The target is the head vertex assembly chaperone of an unclassified Ishigurovirus: MNAAELVKQIDINQKEREKDLPTLSKTLYDQIVKEMLDMEVTSHMVESRDVDNFLFDVGPEVTIGRWDFIRQYLIPEFKKNGFDAKCVYESIEITVNKQLEVMFKWNTN

The starting binder is an antibody Fv with a heavy chain (HC) and a light chain (LC): VH: EVQLVESGGGLVQPGGSLRLSCAASGFDIYYARMHWVRQAPGKGLEWVASIMAYHGKTYYADSVKGRFTISADTSKNTAYLQMNSLRAEDTAVYYCARLTSYDDTDYWGQGTLVTVSS VL: DIQMTQSPSSLSASVGDRVTITCRASQSIRSYLAWYQQKPGKAPKLLIYSASSLASGVPSRFSGSRSGTDFTLTISSLQPEDFATYYCQQDYSYPYTFGQGTKVEIK

The predicted pose of the binder on its target:
């Protein structure tokens, strides 16, 4: 394998790992939603270090930083599923979308 | 416009007590991880204590466990360090800090001097 | 507790020199390593977080790198305002710990 082939194979390997990031995002999303369900809450703060620990436990091939993963994958995952999600200092605040919450309280309005 | 202002330093005898305050503005300390870091004259930095008020978590250096208590009054947006059973080796400038990675910066007060001397 | 061993303890360099400061952790801290600059009579200022990420407002001549438990702060072209003491700090696990510091003197 020559140097050009090495660089190309490294790029291929990195792109294959990036294909797994949406799956990891969904996995972590499901875990956090289960925590919210178990606690019976509609608002939750998740420390960014917990995200980093999740990524670390996947293995050394996962090289994305916690904040890039949060912004590019995790926050969008929550938003497409009826949550508001944003960074608050060192954490992520996740809340049931207020418009959706009003819909579920249809008999009180 | 984030600002941290320490107060409460001074001269105290060994075995005495002192309470340091860290008044914060420009952010809500309830959601932040707040730290106390000290520096003895001519020496390096030493982490002392941390509080994360939202989660109700506090952490202490072994050198201060059982003697120091970190707390926060979120209604006053102020963190505190209650220092009891003070020793000569506690003599230092005490800094409060908000250390955060989400906005790519930190914030420190200018420090308050505590001198423990007989 | 995680020990942070910083070297050198001091150095003298000329304006324009490339300066390298190293820090070794006694065990894995992943990339939970920050570099601080402190000038006499002032509070510390963050330069690098997460081993290699440049803090806001910090000049691009500062960079950080990691190889296992060895961490490096590099100043690519030393400026007169870079006279200071530099500290590494791990924030991987409590208790958080600092290196002993490196004093950089400008000739």
């Amino acid at each position: 394998m020559n140097a050009a082939e090495l660089v190309k194979q490294i790029d291929i390997n990195q792109k294959e790992r990036e294909k797994d990031l949406p799956t990891l995002s969904k996995t972590l999303y499901d875990q956090i939603v289960k925590e919210m369900l178990d606690m019976e809450v509609t608002s939750h703060m998740v420390e960014s270090r917990d995200v980093d620990n999740f990524l670390f436990d996947v293995g050394p091939e996962v090289t994305i930083g916690r904040w890039d993963f949060i912004r590019q994958y995790l926050i969008p995952e929550f938003k497409k599923n009826g949550f508001d999600a944003k960074c608050v200092y060192e954490s992520i605040e996740i809340t049931v979308n207020k418009q959706l919450e009003v819909m579920f309280k249809w008999n009180t309005n | 416009e984030v600002q941290l202002v320490e107060s409460g330093g001074g001269l105290v005898q060994p075995g005495g007590s002192l309470r340091l305050s860290c008044a914060a503005s420009g952010f809500d300390i309830y959601y932040a991880r707040m730290h106390w870091v000290r520096q003895a004259p001519g020496k390096g930095l030493e982490w002392v204590a941390s509080i994360m008020a939202y989660h109700g978590k506090t952490y202490y250096a072994d050198s201060v466990k059982g003697r120091f208590t970190i707390s926060a009054d979120t209604s006053k947006n102020t963190a505190y360090l209650q220092m009891n059973s003070l020793r000569a080796e506690d003599t230092a400038v005490y800094y409060c800090a908000r250390l955060t990675s989400y906005d790519d910066t930190d914030y420190w007060g200018q420090g308050t001097l505590v001198t423990v001397s007989s | 507790d995680i020990q942070m061993t910083q070297s050198p303890s001091s150095l003298s360099a000329s304006v324009g020199d490339r300066v390298t400061i190293t820090c070794r952790a006694s065990q894995s801290i992943r990339s939970y390593l920050a570099w601080y600059q402190q000038k006499p009579g002032k509070a510390p200022k963050l330069l690098i977080y997460s081993a290699s990420s440049l803090a806001s407002g910090v000049p691009s001549r500062f960079s950080g790198s990691r190889s296992g438990t060895d961490f490096t702060l590099t100043i690519s072209s030393l400026q007169p305002e870079d006279f200071a003491t530099y500290y590494c700090q791990q924030d991987y696990s409590y208790p958080y710990t600092f290196g002993q510091g490196t004093k950089v003197e400008i000739k």

The site spans the target's helices (Arg49, Asp52, Asn53, Phe56, Arg66), strands (Ser43, His44, Met45, Glu47, Val88, Ser91, Glu93) and a loop (Tyr89, Glu90). Binder residues carry an HC or LC label, and numbering is sequential along each chain, with no antibody scheme applied.

Each round tests one mutation against the reference, the best design so far. All structures and outcomes here are computed, and none has been confirmed by experiment.

Problem: The starting design has no reliable pose, so the contacts of HC Arg33 in CDR-H1 are unknown. What does HC R33F do?

Solution: The mutation is computed to be unfavorable and is dropped. The variant also lacks a dependable pose, so contacts cannot explain the result.

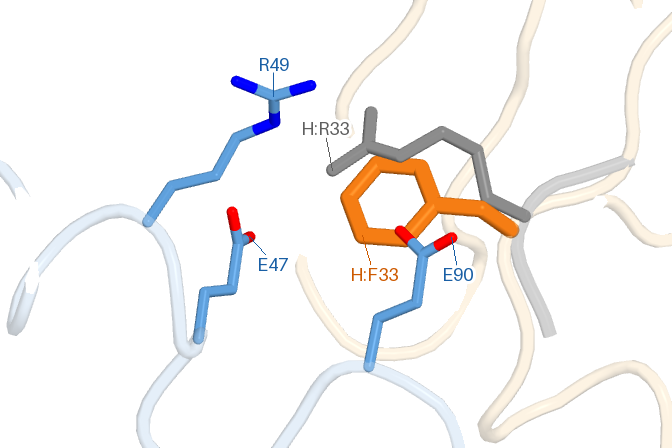
HC R33F, with the old side chain in gray, the new one in orange, and target Glu47, Arg49 and Glu90 in blue. Dashes in these pictures mark polar contacts in a single prediction; the description keeps to bonds found in a majority of the models.

Problem: HC Thr100 in CDR-H3 likewise has no contacts that can be assigned. What happens when HC T100S removes its methyl group?

Solution: This is predicted to be advantageous, and it becomes the reference. The serine makes no consistent target contact, so the benefit may be indirect, perhaps through the shape of the loop.

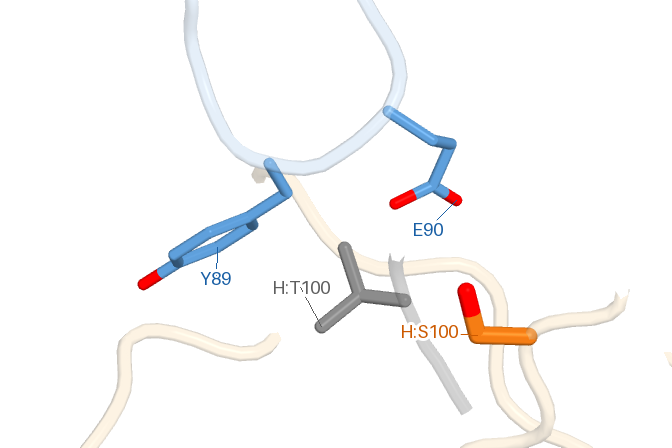
HC T100S with target Tyr89 and Glu90.

Problem: HC Asp28 in CDR-H1 hydrogen bonds through its backbone to target Tyr89. How does the charge reversal HC D28K fare?

Solution: It is predicted to be tolerated, with no gain to justify keeping it. Lysine makes the same backbone bond, which probably explains why the side chain matters little.

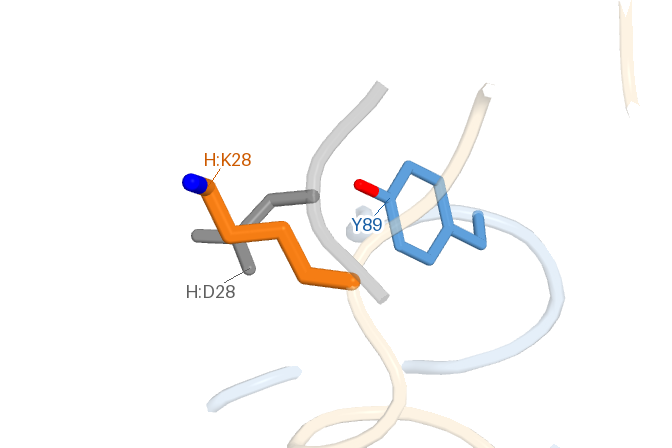
HC D28K with target Tyr89.

Problem: LC Arg30 in CDR-L1 forms a salt bridge with target Asp52, hydrogen bonds to Asn53, and rests against Asn53 and Phe56. What is the effect of LC R30K?

Solution: Predicted affinity is much lower, and the binder can no longer be placed reliably. Positive charge alone seems insufficient. Arginine's flat guanidinium group can donate several hydrogen bonds while lying against a ring, which lysine's amine does less well.

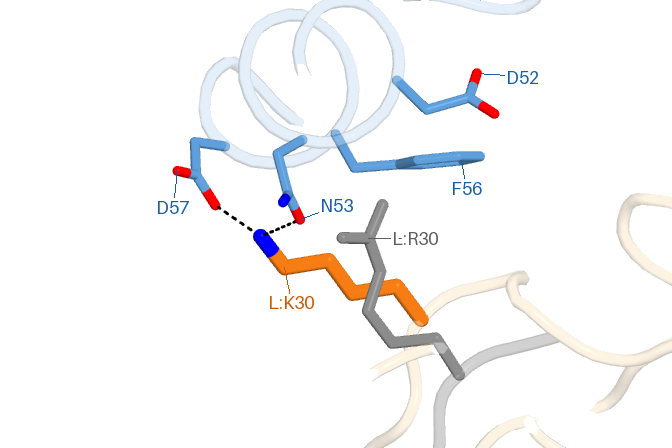
LC R30K with target Asp52, Asn53, Phe56 and Asp57.

Problem: HC Asp103 in CDR-H3 has no persistent contact with the target. What follows when HC D103G removes its side chain?

Solution: The mutation is expected to hurt, and the pose becomes uncertain. No lost contact accounts for this. Glycine may loosen the loop, or the negative charge may matter at a distance.

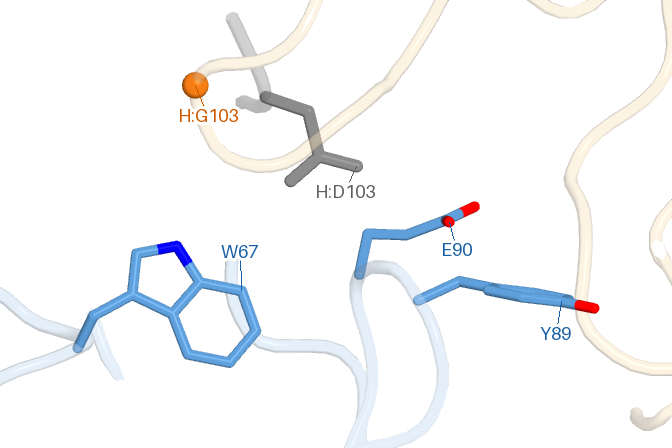
HC D103G overlaid on the reference pose, with target Trp67, Tyr89 and Glu90.

Problem: HC Tyr31 in CDR-H1 lies against target Met45, Val88 and Tyr89. How does HC V substitution, HC Y31V, compare?

Solution: It is predicted to be harmful, and no trustworthy pose emerges. Valine is hydrophobic but probably too short to cover the surface that the ring spans.

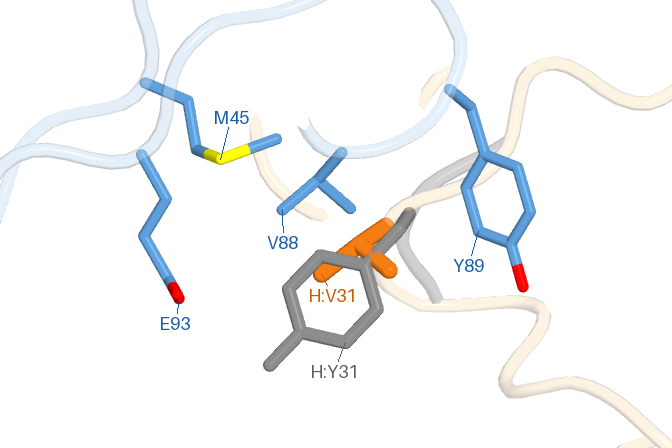
HC Y31V with target Met45, Val88, Tyr89 and Glu93.

Problem: HC Phe27 in CDR-H1 only grazes target Tyr89. What does HC F27L change?

Solution: The swap is predicted to be harmless, and the reference stands. Leucine settles against Tyr89, HC Tyr31 gains a hydrogen bond to target Glu93, and HC Arg98 gains a salt bridge with target Glu90. Extra modelled contacts do not always add up to a better design.

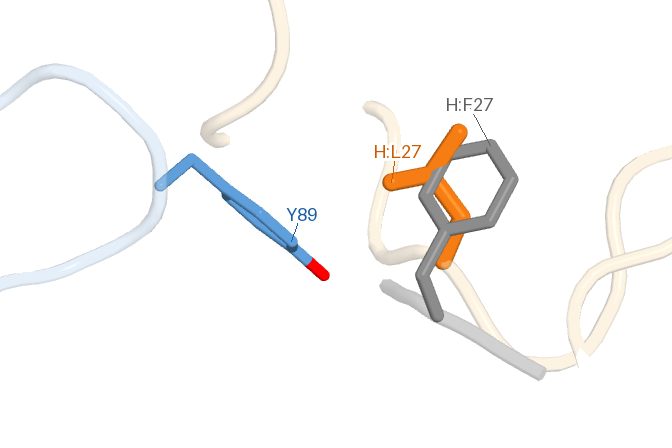
HC F27L with target Tyr89.

Problem: LC R30V puts a short, branched side chain where arginine meets target Asp52, Asn53 and Phe56. What is the result?

Solution: Valine is computed to be strongly unfavorable, leaving the pose unresolved. Its side chain can form neither the salt bridge nor the hydrogen bond, and it likely falls short of Phe56.

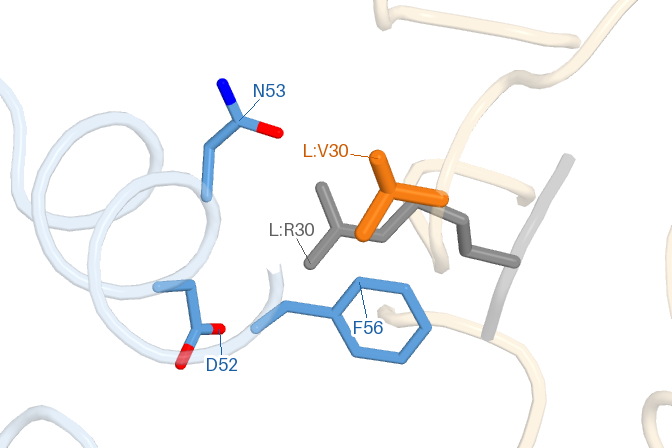
LC R30V with target Asp52, Asn53 and Phe56.

Problem: In the current reference, HC Arg33 forms salt bridges with target Glu47 and Glu90 and a backbone hydrogen bond to Glu90. It also sits near the like charge of target Arg49. How does the neutral HC R33Q fare?

Solution: Predicted affinity is lower, with no dependable pose. Pairing with the glutamates appears to outweigh any repulsion from Arg49, which would also fit the earlier result with phenylalanine.

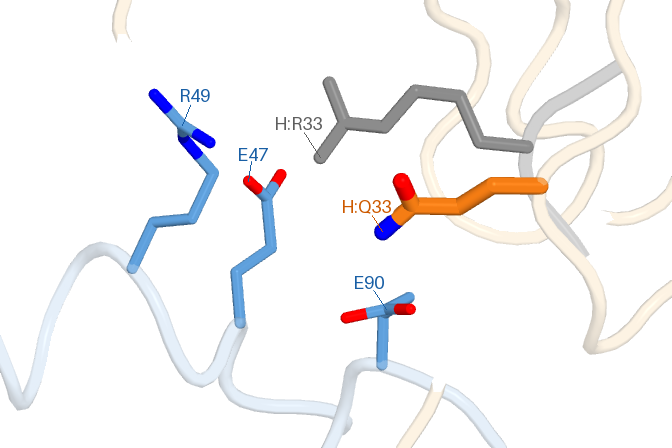
HC R33Q with target Glu47, Arg49 and Glu90.

Problem: LC R30P places proline at the position that engages target Asp52, Asn53 and Phe56. How does the design respond?

Solution: This is predicted to be very damaging, and the binder finds no clear placement. Proline may distort the loop, but since lysine and valine also cost so much, the simplest reading is that arginine's own contacts are missed.

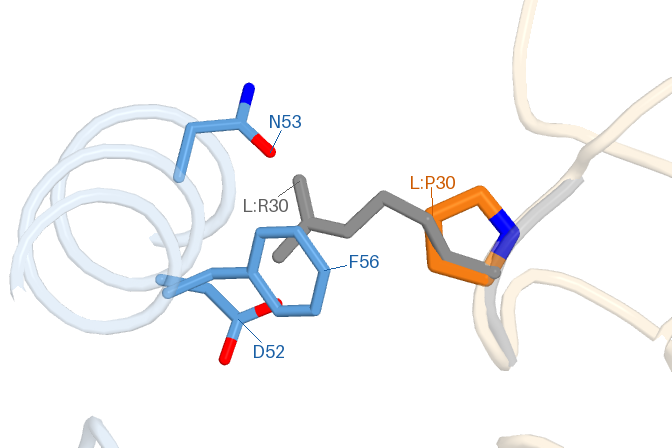
LC R30P overlaid on the reference pose, with target Asp52, Asn53 and Phe56.

Problem: LC Tyr32 in CDR-L1 leans on target Arg49 and hydrogen bonds to Asp52. What comes of LC Y32H?

Solution: Histidine is expected to hurt. It touches Arg49 and Asn53, but its hydrogen bond goes to Asn53, and HC Ala32 loses its packing against target Tyr89. The shorter side chain probably cannot reach Asp52, and a neutral partner may be a poor substitute for a charged one.

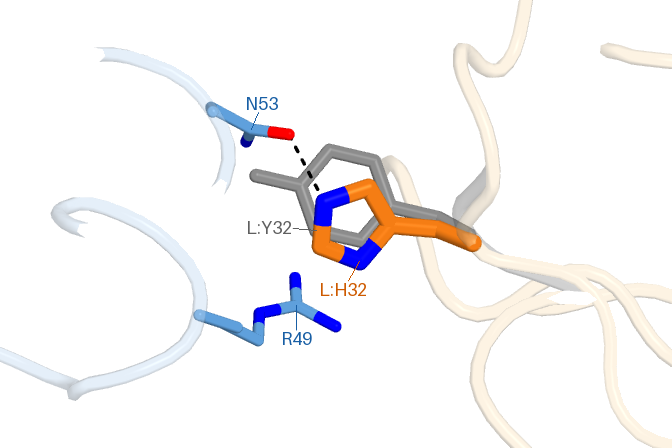
LC Y32H with target Arg49 and Asn53, the old binder overlaid on the new pose.

Problem: HC Asp103 still has no regular partner on the target. What happens with an aromatic ring there, in HC D103Y?

Solution: Predicted affinity is far lower, and the pose is unreliable. Contacts again offer no explanation, though both glycine and tyrosine take a negative charge out of CDR-H3.

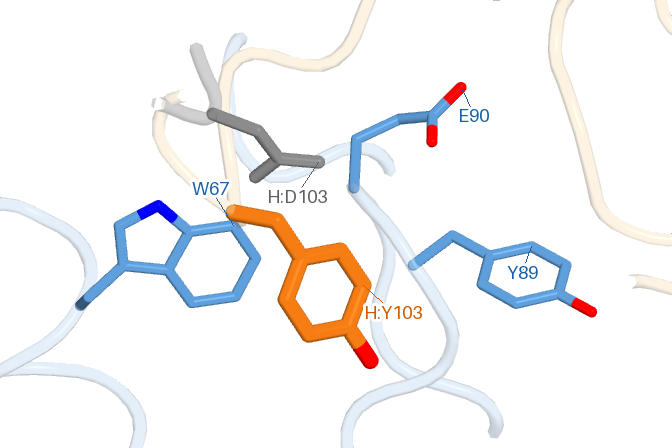
HC D103Y with target Trp67, Tyr89 and Glu90.

Problem: Next door in CDR-H3, HC Tyr102 rests against target Arg49 and Arg66. What does HC Y102D do?

Solution: The mutation is computed to be highly favorable and joins HC T100S in the reference. Aspartate forms salt bridges with both arginines, suggesting that this patch prefers an opposite charge to a ring. Elsewhere, HC Tyr31 and HC Tyr54 gain packing against target Glu93, and HC Tyr54 hydrogen bonds to it. In exchange, HC Ala32 loses its packing with target Tyr89, and LC Tyr92 loses a backbone hydrogen bond to Arg49.

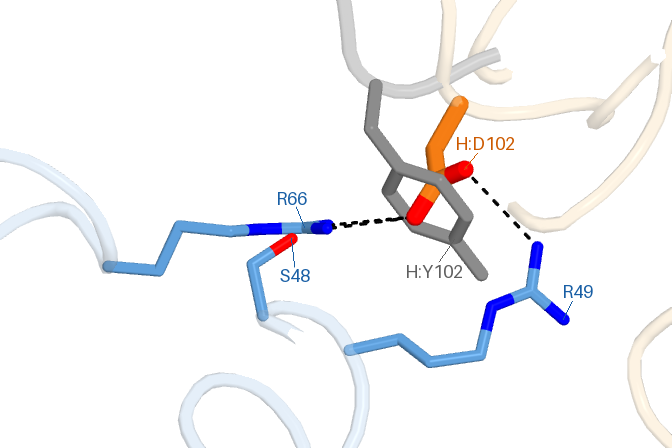
HC Y102D with target Ser48, Arg49 and Arg66.

Problem: In this reference, HC Asp103 lies near the like charge of target Glu90. How does HC D103Y fare in that setting?

Solution: This time it is predicted to be tolerated, though it brings no gain and is not kept. The tyrosine makes no lasting target contact. Perhaps HC Asp102 now supplies the charge or anchoring that the loop needs. The cost of a mutation can depend heavily on its neighbors.

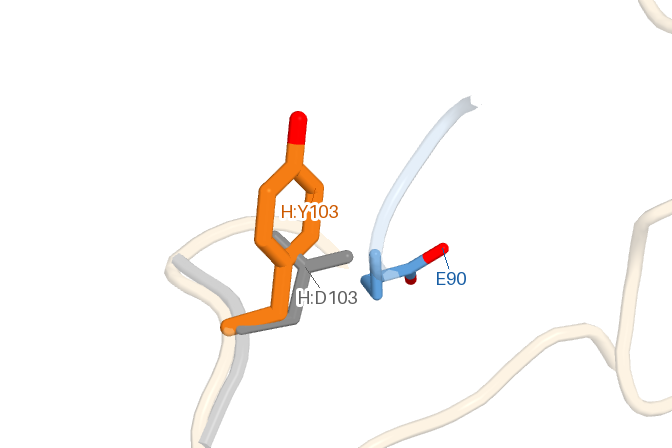
HC D103Y with target Glu90.

Problem: HC Met52 in CDR-H2 sits against target Glu47. What is the effect of HC M52F?

Solution: It is predicted to be severely damaging. Phenylalanine touches both Met45 and Glu47, HC Ala32 regains its packing with target Tyr89, and HC Arg33 picks up packing and a salt bridge with target Glu90. However, target Arg49 loses its salt bridge with HC Asp102 and a hydrogen bond with HC Ser100, while HC Tyr31 stops packing against target Glu93. The rigid ring likely shifts the binder away from its more valuable contacts.

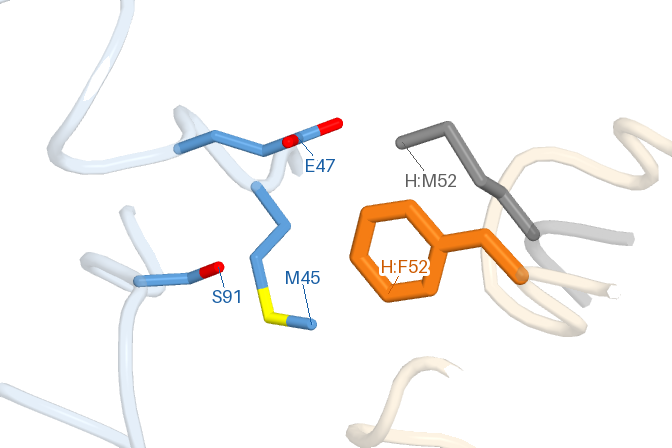
HC M52F with target Met45, Glu47 and Ser91.

Problem: HC Ser100 hydrogen bonds to target Arg49 in the current reference. What does HC S100R bring?

Solution: Arginine is expected to hurt a great deal. It only brushes target Glu90, and Arg49 loses both that hydrogen bond and its salt bridge with HC Asp102. A long, positive side chain plausibly crowds and repels Arg49.

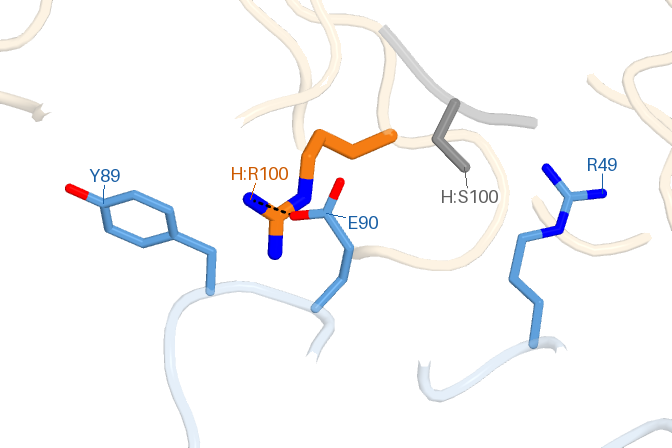
HC S100R with target Arg49, Tyr89 and Glu90.

Problem: HC Ala32 in CDR-H1 makes only glancing contact with target Tyr89. How does HC A32V compare?

Solution: Valine is predicted to be helpful and is carried forward. It fits against Tyr89, and HC Phe27 now does too. The two added methyl groups probably fill a small gap beside the target's ring.

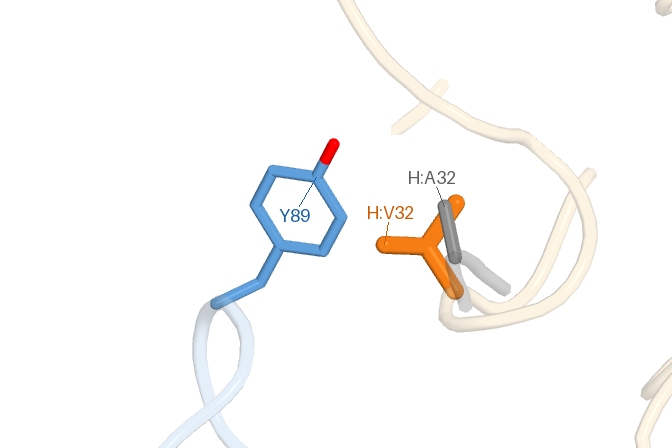
HC A32V with target Tyr89.

The best design overall combines HC A32V, HC T100S and HC Y102D. Its interface is modelled with confidence, and its predicted affinity is far higher than that of the starting design.

Its sequence is: VH: EVQLVESGGGLVQPGGSLRLSCAASGFDIYYVRMHWVRQAPGKGLEWVASIMAYHGKTYYADSVKGRFTISADTSKNTAYLQMNSLRAEDTAVYYCARLSSDDDTDYWGQGTLVTVSS VL: DIQMTQSPSSLSASVGDRVTITCRASQSIRSYLAWYQQKPGKAPKLLIYSASSLASGVPSRFSGSRSGTDFTLTISSLQPEDFATYYCQQDYSYPYTFGQGTKVEIK

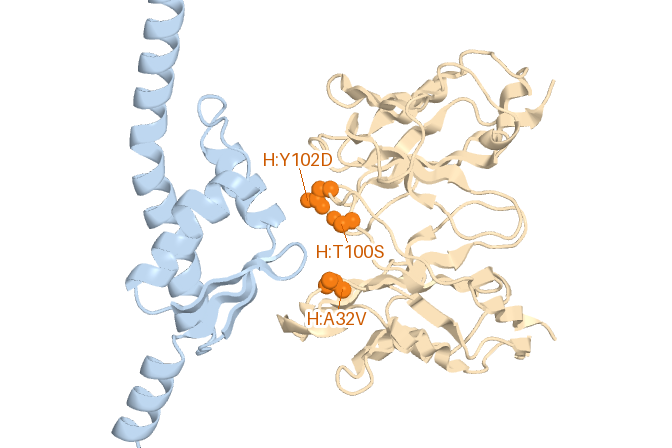
The final complex, with the target in pale blue, the binder in pale orange, and the side chains that differ from the start as orange spheres.

So what does this target want from a binder? On its helices, the predictions favor matched charges. An aspartate at HC 102 pairs with target Arg49 and Arg66, while the small HC Ser100 and the acidic LC Asp91 also engage Arg49. Target Asp52 is best served by arginine at LC 30, which also reaches Asn53 and Phe56, and by tyrosine at LC 32.

On the strands and loop, the predictions favor close packing with polar contacts around it. HC Tyr31 spans target Met45, Val88, Tyr89 and Glu93, and a compact hydrophobic valine at HC 32 joins HC Phe27 against Tyr89. HC Arg33 pairs with target Glu47. HC Tyr54 and HC His55 hydrogen bond along the target strand from Ser43 to Met45, although no round tests them.

The predictions leave room for leucine at HC 27 and lysine at HC 28. They argue against replacing LC Arg30, even with lysine, against neutralizing HC Arg33, and against shrinking HC Tyr31 or LC Tyr32. They also disfavor removing HC Asp103 before HC Asp102 is in place, and adding bulk at HC 52 or HC 100 that disturbs the contacts around target Arg49.